The target is a ferredoxin from Bacillota.

Target sequence: MKSLDDLAKIREKAQAMLRLRNAAEDSTRIVVCMGTCGLAAGARETLQAIMEELSKRNRTDVIVTQTDCIGLCVYEPVVDVIVSGQSRVRYGRINAERARQIIDSHIMNGRVIQEWVVPDRNA

Starting minibinder: SFKLIVEFKGKEYLIIIVEEDDGAALVVADAETKEPSDEAEELYNEIKDFLKERGYDIDNMSANELQGAVVDFMVHLASN

Predicted starting complex, target first:
């Protein structure tokens, strides 16, 4: 946006929409680690699959974010799921197919896929 | 409306795709304050330039098209 009047109008609209969303409750978040190691392991495809599945299931209320490398390259692509009011669940080695299954199982049905949760210690 | 958080130059920004009567609009705000800033405007302009270089017209895109374009931008940032 380049004009001051245009920015002010867009800001007011964006703030109104944020207030409507914030007044509801905490949002569910999905975090995709997109560092160099993650991209080499396929994090783009993982992110795309997450966005497509959320759209298909009409879950545009879920906030999707990316983060920098977290030093877990062995487990990349790493996907964190933070359902509103619950602790973060960290999944490792999540390709596009597994990402879709996480949306179905964890986001839609509330069931964590324990097999893919990153272990307490590195191997 | 879709909400994404993007890291740009060491800070996080909230990107919102807002549906309008005549299409969709992309809005960028500071993720922590949820307010516009000069830095958020810089990110918006980076996205706009990125899209223009790839043949997208940010002012004439649906919400789904903007979502896909933002994903491409996020991958672009992570690649650099």
């Amino acid at each position: 946006m380049k004009s001051l009047d245009d920015l002010a109008k867009i800001r007011e609209k964006a703030q109104a929409m944020l207030r409507l969303r914030n007044a509801a409750e905490d949002s569910t978040r999905i975090v995709v680690c997109m560092g160099t190691c993650g991209l080499a392991a396929g994090a783009r495809e993982t992110l795309q699959a997450i966005m497509e599945e959320l759209s298909k299931r009409n879950r545009t209320d879920v906030i999707v974010t990316q983060t920098d490398c977290i030093g877990l390259c062995v487990y990349e692509p790493v996907v964190d799921v933070i359902v509103s009011g619950q602790s973060r669940v960290r999944y490792g080695r999540i390709n596009a197919e597994r990402a879709r299954q996480i949306i179905d199982s964890h986001i839609m049905n509330g069931r964590v896929i324990q097999e893919w949760v990153v272990p307490d210690r590195n191997a | 409306s879709f909400k994404l958080i993007v890291e740009f130059k060491g800070k996080e920004y909230l990107i919102i795709i807002v549906e309008e009567d005549d299409g969709a609009a992309l809005v960028v705000a500071d993720a922590e304050t949820k307010e516009p800033s000069d830095e958020a405007e810089e990110l918006y302009n980076e996205i706009k330039d990125f899209l223009k270089e790839r043949g997208y017209d940010i002012d004439n895109m649906s919400a789904n098209e903007l979502q896909g374009a933002v994903v491409d931008f996020m991958v672009h940032l992570a690649s650099n």

Every structure and outcome here is computed, with effects judged by comparing predicted interfaces, and nothing has been measured.

The first round changes the binder from E to L at position 35, in a loop, and from M to F at position 74, in the second helix. Against the target, this variant is predicted to perform worse than the starting design. Both changes add hydrophobic character, but neither design settles into a reliable position on the target, so contacts cannot explain the drop. The starting design remains the incumbent.

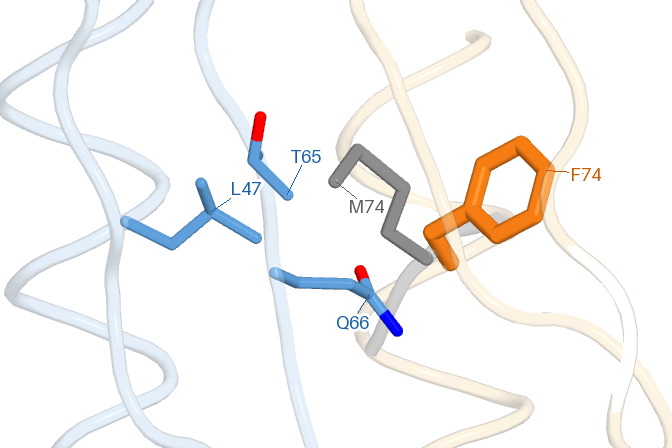
M to F at binder position 74 beside target L47, T65 and Q66, with the old side chain in gray, the new one in orange and the target's residues in blue. Only one of the repeated predictions is pictured each time, with dashes for its possible hydrogen bonds; the text counts only contacts that most of the models share.

Consider V to I at position 6, in the first strand, with S to L at position 79, near the end of the second helix, which together tend to leave predicted binding alone. The side chains are larger and greasier, yet the model still cannot place the binder with confidence. Neither change is kept.

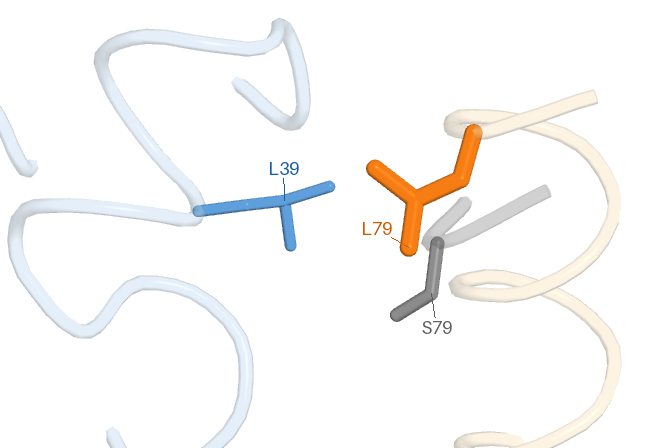
S to L at binder position 79, with target L39.

D to P at position 72 and S to V at position 79, both in the second helix: a probable wash for predicted binding. Proline usually disrupts a helix, but with the binding mode uncertain before and after, this says little about what position 72 tolerates. The incumbent stays.

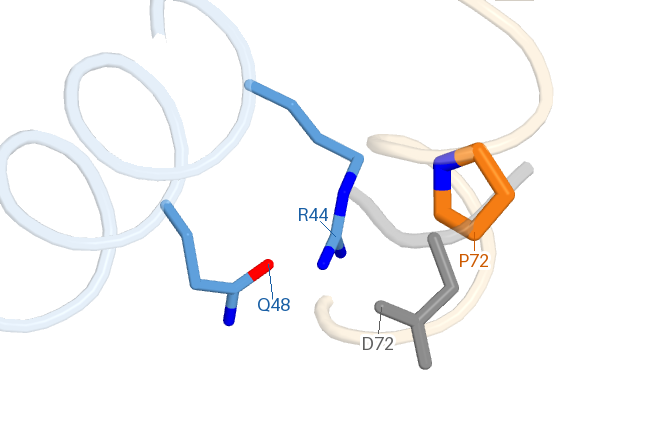
D to P at binder position 72, with target R44 and Q48.

K to R at position 3, in the first strand, plus V to E at position 18, in the second, leaves modelled binding about where it was. One change preserves a positive charge and the other introduces a negative one. There is still no dependable interface to inspect, and both are dropped.

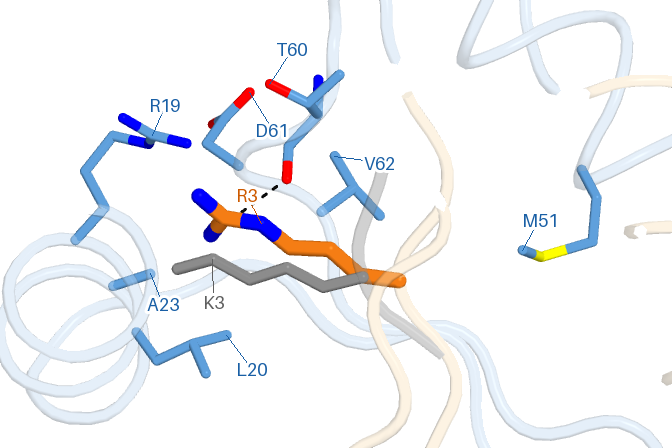
K to R at binder position 3, with target residues including R19, T60, D61 and V62.

From what the model says, F to M at position 2 likely enhances binding. The binder now takes up a definite position, with this first-strand methionine resting against M51, L54 and S55 on a target helix. A flexible, unbranched side chain may fit that largely nonpolar patch more easily than a rigid aromatic ring. This variant becomes the incumbent.

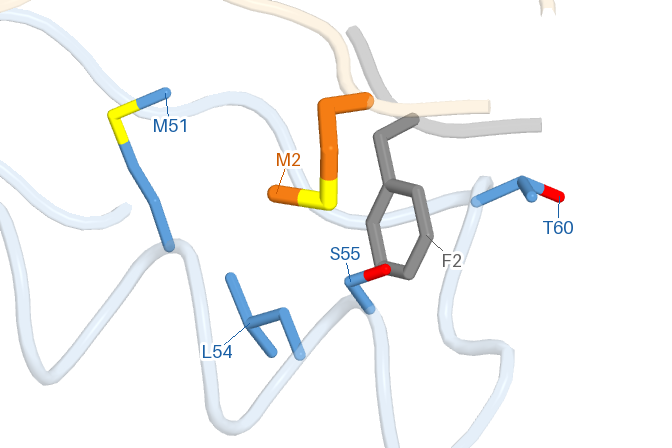
F to M at binder position 2, with target M51, L54, S55 and T60.

With A to L at position 78, the design is predicted to do worse than the incumbent. The alanine, late in the second helix, sits against the target's M34, and with leucine the model loses confidence in the whole arrangement. There may simply be too little room for a larger side chain. The alanine stays.

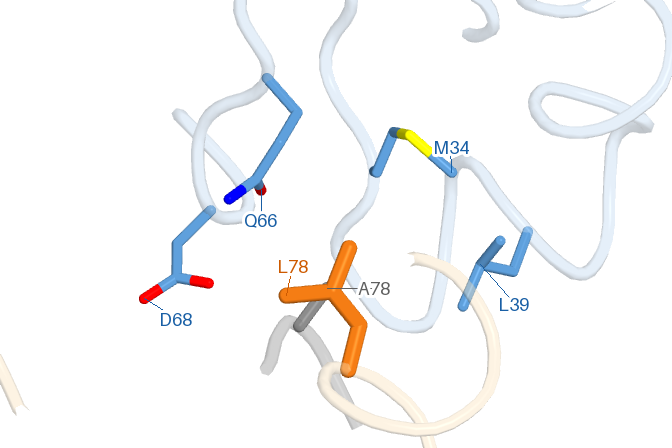
A to L at binder position 78, with target M34, L39, Q66 and D68.

Next is L to R at position 4, which tends to worsen predicted binding. This first-strand leucine leans on the target's M51, as the binder's M2 does. Arginine brings a charge to that hydrophobic contact, a plausible reason why the binder no longer docks convincingly. The change is discarded.

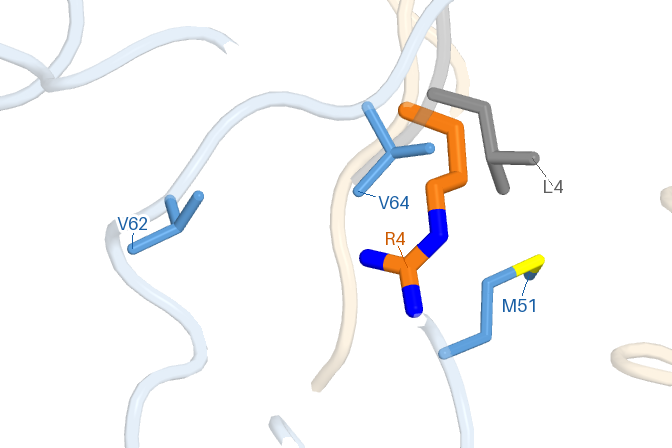
L to R at binder position 4, with target M51, V62 and V64.

I to E at position 5, Q to I at position 67 and G to E at position 68: a probable improvement in modelled binding, and a large one. In the first strand, the old isoleucine lay against target I63 and T65. Glutamate trades that packing for a salt bridge with target R29, while the backbone keeps its hydrogen bonds to target V64 and T65. In the second helix, I67 retains the glutamine's contact with target M51 and adds E52, and E68 lies against target Q48 where glycine only grazed R44. Glutamate also suits a helix better than glycine does.

Elsewhere, binder V18 gains target A14 and binder V71 gains Q48, while binder M74 and A78 come away from target L47 and M34. This round alone cannot divide the credit, and all three changes enter the incumbent.

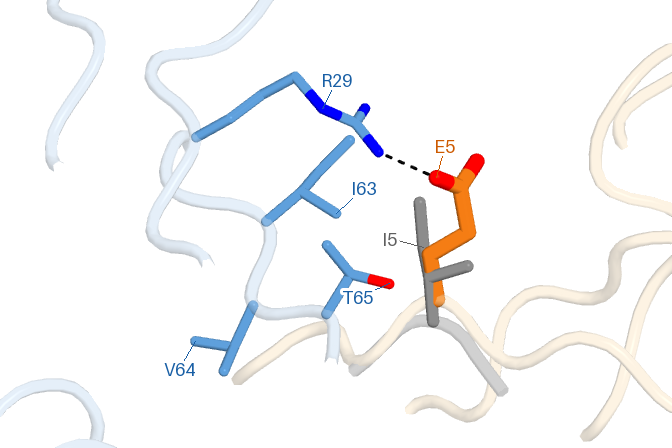
I to E at binder position 5, with target R29, I63, V64 and T65.

K to R at position 3, this time alone, weakens predicted binding to the target. The lysine hydrogen-bonds to target N22 and to the backbone of T60. Arginine keeps the T60 bond and the strand pairing with target V64, and it rests on I63, but the N22 bond disappears. Since the charge is the same, the shape of the tip probably matters. The earlier neutral result came with a second change and no defined interface in which such a loss could show. Lysine is retained.

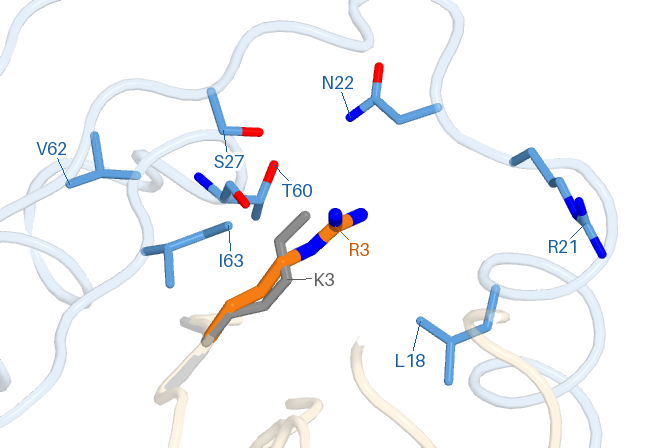
K to R at binder position 3, with target residues including L18, N22, T60 and I63.

The model suggests that E to S at position 5, with V to I at position 27, likely has little effect on binding. Serine gives up the salt bridge to target R29 but preserves the backbone bonds to V64 and T65. In the third strand, isoleucine stays on target R11 and A14 and loses Q15, while binder M74 regains target L47. The salt bridge therefore looks dispensable, although gains elsewhere could be masking its loss. The incumbent is unchanged.

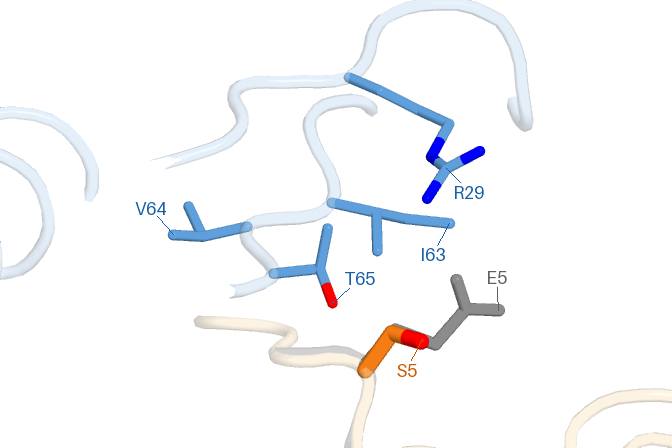
E to S at binder position 5, with target R29, I63, V64 and T65.

A variant carrying E to L at position 19, D to I at position 59 and V to M at position 75 is predicted to fall short of the incumbent. Position 19, in the second strand, only brushes target S55 either way. Loop position 59 leaves target L7 for K2, S3 and L4 at the target's N-terminus. In the second helix, methionine keeps the valine's contact with target R44 but swaps L39 for M34. Binder L26 and E41 also gain a backbone hydrogen bond and a salt bridge, respectively, with target R11. The extra contacts evidently do not add up to a better fit, and no single change can be blamed. None is kept.

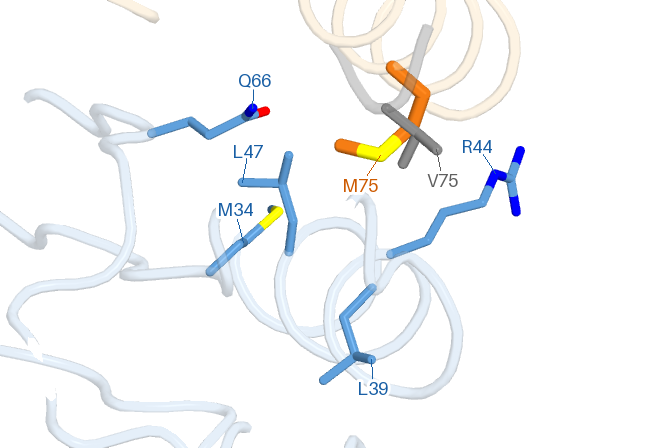
V to M at binder position 75, with target M34, L39, R44, L47 and Q66.

Take I back to Q at position 67, which tends to worsen modelled binding. Both side chains reach target M51 and E52, but with glutamine the binder's E68 loses target Q48, while M74 and A78 farther along the helix pick up target contacts. Isoleucine is probably the better companion for a nonpolar methionine, and this reversal suggests that it contributed to the earlier three-change gain. It stays.

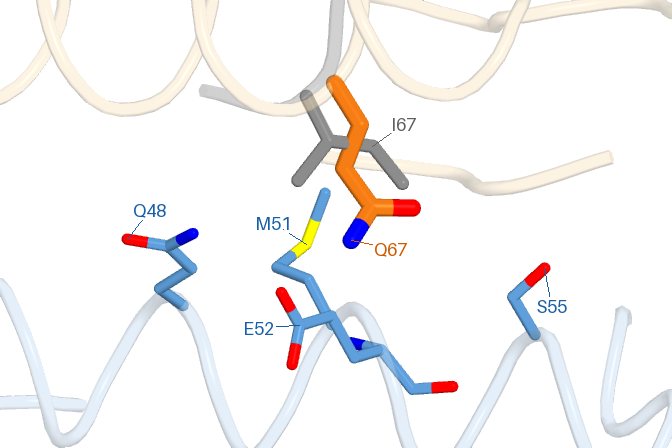
I to Q at binder position 67, with target Q48, M51, E52 and S55.

V to M at position 70: a probable improvement in predicted binding. The valine, in the second helix, has no lasting contact with the target, and the longer methionine just reaches target M51. Around it, binder V71 gains M51 too, M74 gains target L47 and K34 gains target L18. Binder E20 and K34 lose target I10 and N22, and the salt bridge from binder E35 to target R19 opens. The benefit may come more from how the helix seats than from the methionine's own light touch. This is the new incumbent.

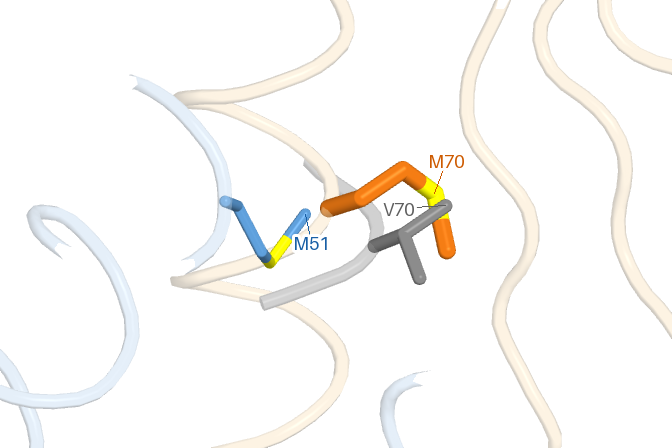
V to M at binder position 70, with target M51.

V to N at position 18 leaves computed binding essentially unchanged. The valine lies against target K13, whereas the polar asparagine only skims target E12, A16 and R19, and the binder shifts on the target. The contacts do not explain why that rearrangement costs so little. Valine remains.

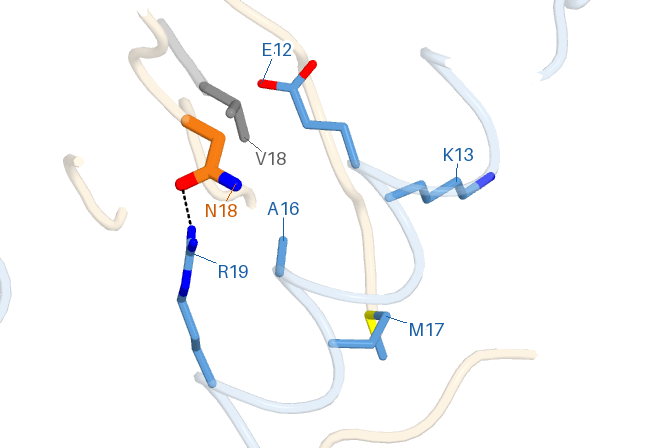
V to N at binder position 18, with target E12, K13, A16, M17 and R19.

By the model's account, I to Y at position 16 likely makes no difference to binding. This second-strand isoleucine sits on target M17. Tyrosine moves to target L18 and hydrogen-bonds to N22, but binder M2 loses target S55 and binder K34 loses L18. The gains and losses seem to cancel, and the incumbent stands.

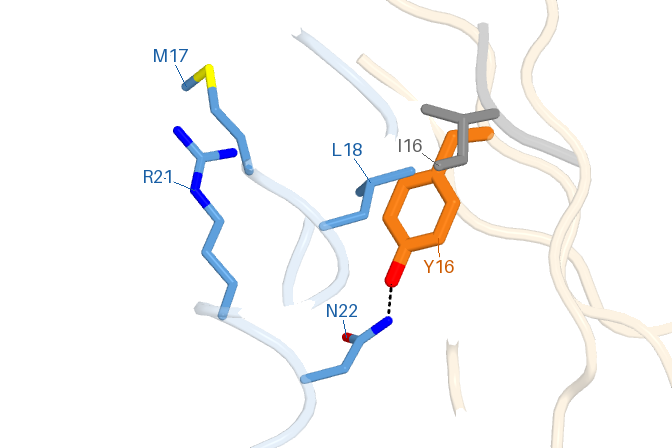
I to Y at binder position 16, with target M17, L18, R21 and N22.

The L to G variant at position 4 is predicted to perform worse than the incumbent. Leucine covers target M51 and V64, while glycine keeps only a faint contact with V64. Binder M70 and M74 close in on M51, apparently without making up the loss. Glycine is also a poor strand former, but since arginine did badly here too, the shared cause is probably the missing hydrophobic side chain. Leucine stays.

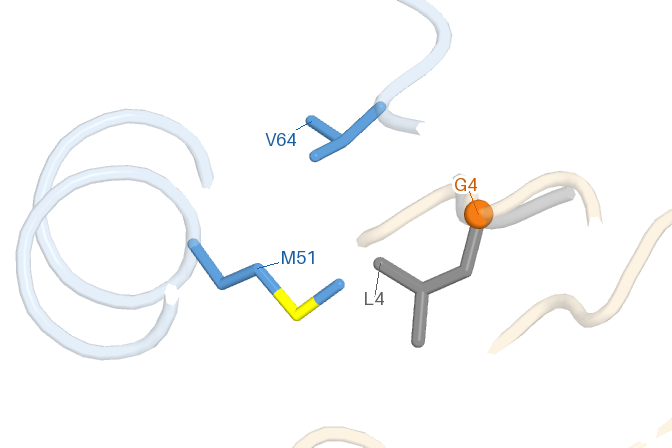
L to G at binder position 4, with target M51 and V64.

Consider D to E at position 21 with V to A at position 71, a pair that tends to improve predicted binding. Loop position 21 makes no persistent target contact with either residue. In the second helix, valine touched target R44, L47, Q48 and M51, and alanine keeps only Q48. Meanwhile the backbone of binder S1 gains hydrogen bonds to target S55 and N58, and binder K34 and A78 lose target L18 and M34. The smaller side chain may let the binder settle differently, though the two changes are not tested apart. Both go into the incumbent.

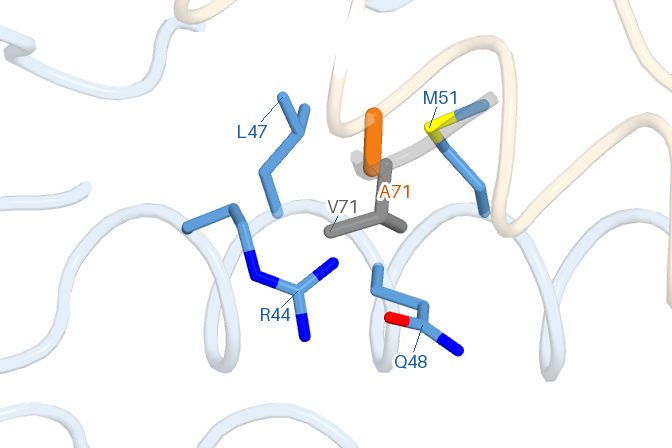
V to A at binder position 71, with target R44, L47, Q48 and M51.

A to I at position 24, A to E at position 25 and V to I at position 75: a probable impairment of modelled binding, and a severe one. In the third strand, position 24 loses its light contacts with target K2, L7 and I10, and position 25 now sets a charged side chain against the nonpolar I10. Isoleucine at 75 meets the same target M34, L39 and R44 as valine did. Binder A71 gains target L47, but binder S1 loses its hydrogen bonds to S55 and N58. All three side chains grow, so crowding is plausible, but the culprit cannot be singled out. The changes are dropped.

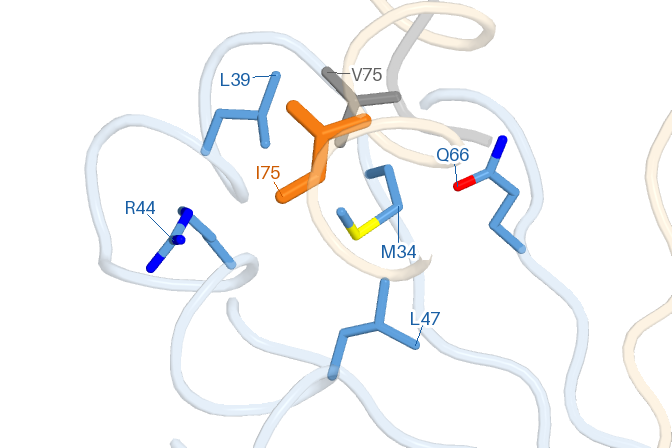
V to I at binder position 75, with target M34, L39, R44, L47 and Q66.

The best design overall is that incumbent, which differs from the start by M2, E5, E21, I67, E68, M70 and A71. It has a confidently modelled interface and is predicted to bind far better than the starting design.

Final sequence: SMKLEVEFKGKEYLIIIVEEEDGAALVVADAETKEPSDEAEELYNEIKDFLKERGYDIDNMSANELIEAMADFMVHLASN

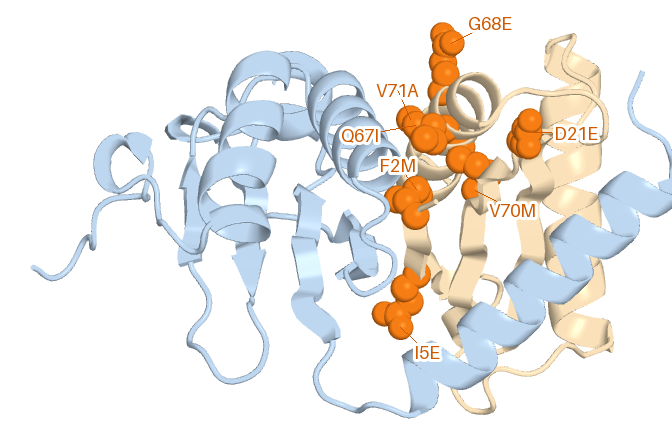
The whole final complex, with the target in pale blue, the binder in pale orange and the side chains that differ from the start as orange spheres.

The predictions favor a binder that pairs its first strand with the target's strand at V64 and T65 and surrounds target M51 with nonpolar side chains. That means methionine at binder position 2, leucine at 4 and isoleucine at 67, with methionine nearby at 70. Position 3 does better with lysine, which bonds to target N22, than with arginine. Position 5 seems more forgiving, probably because its backbone does much of the work.

Along the second helix, the favored design has E68 and a small A71 against target Q48, D72 in a salt bridge with target R44, M74 on target L47, and V75 on target M34 and L39. On the other side, binder I16, V18, A25 and V27 give nonpolar cover to the target helix from I10 to L18, with salt bridges from binder E20 to target K13 and from binder E35 to target R19. Positions 16 and 18 tolerate the substitutions tried alone there, without gaining from them.

The predictions argue against a charge or a glycine at position 4, glutamine at 67 and extra bulk at 78. Enlarging 24, 25 and 75 together fares especially badly, so the small residues there are the safer choice.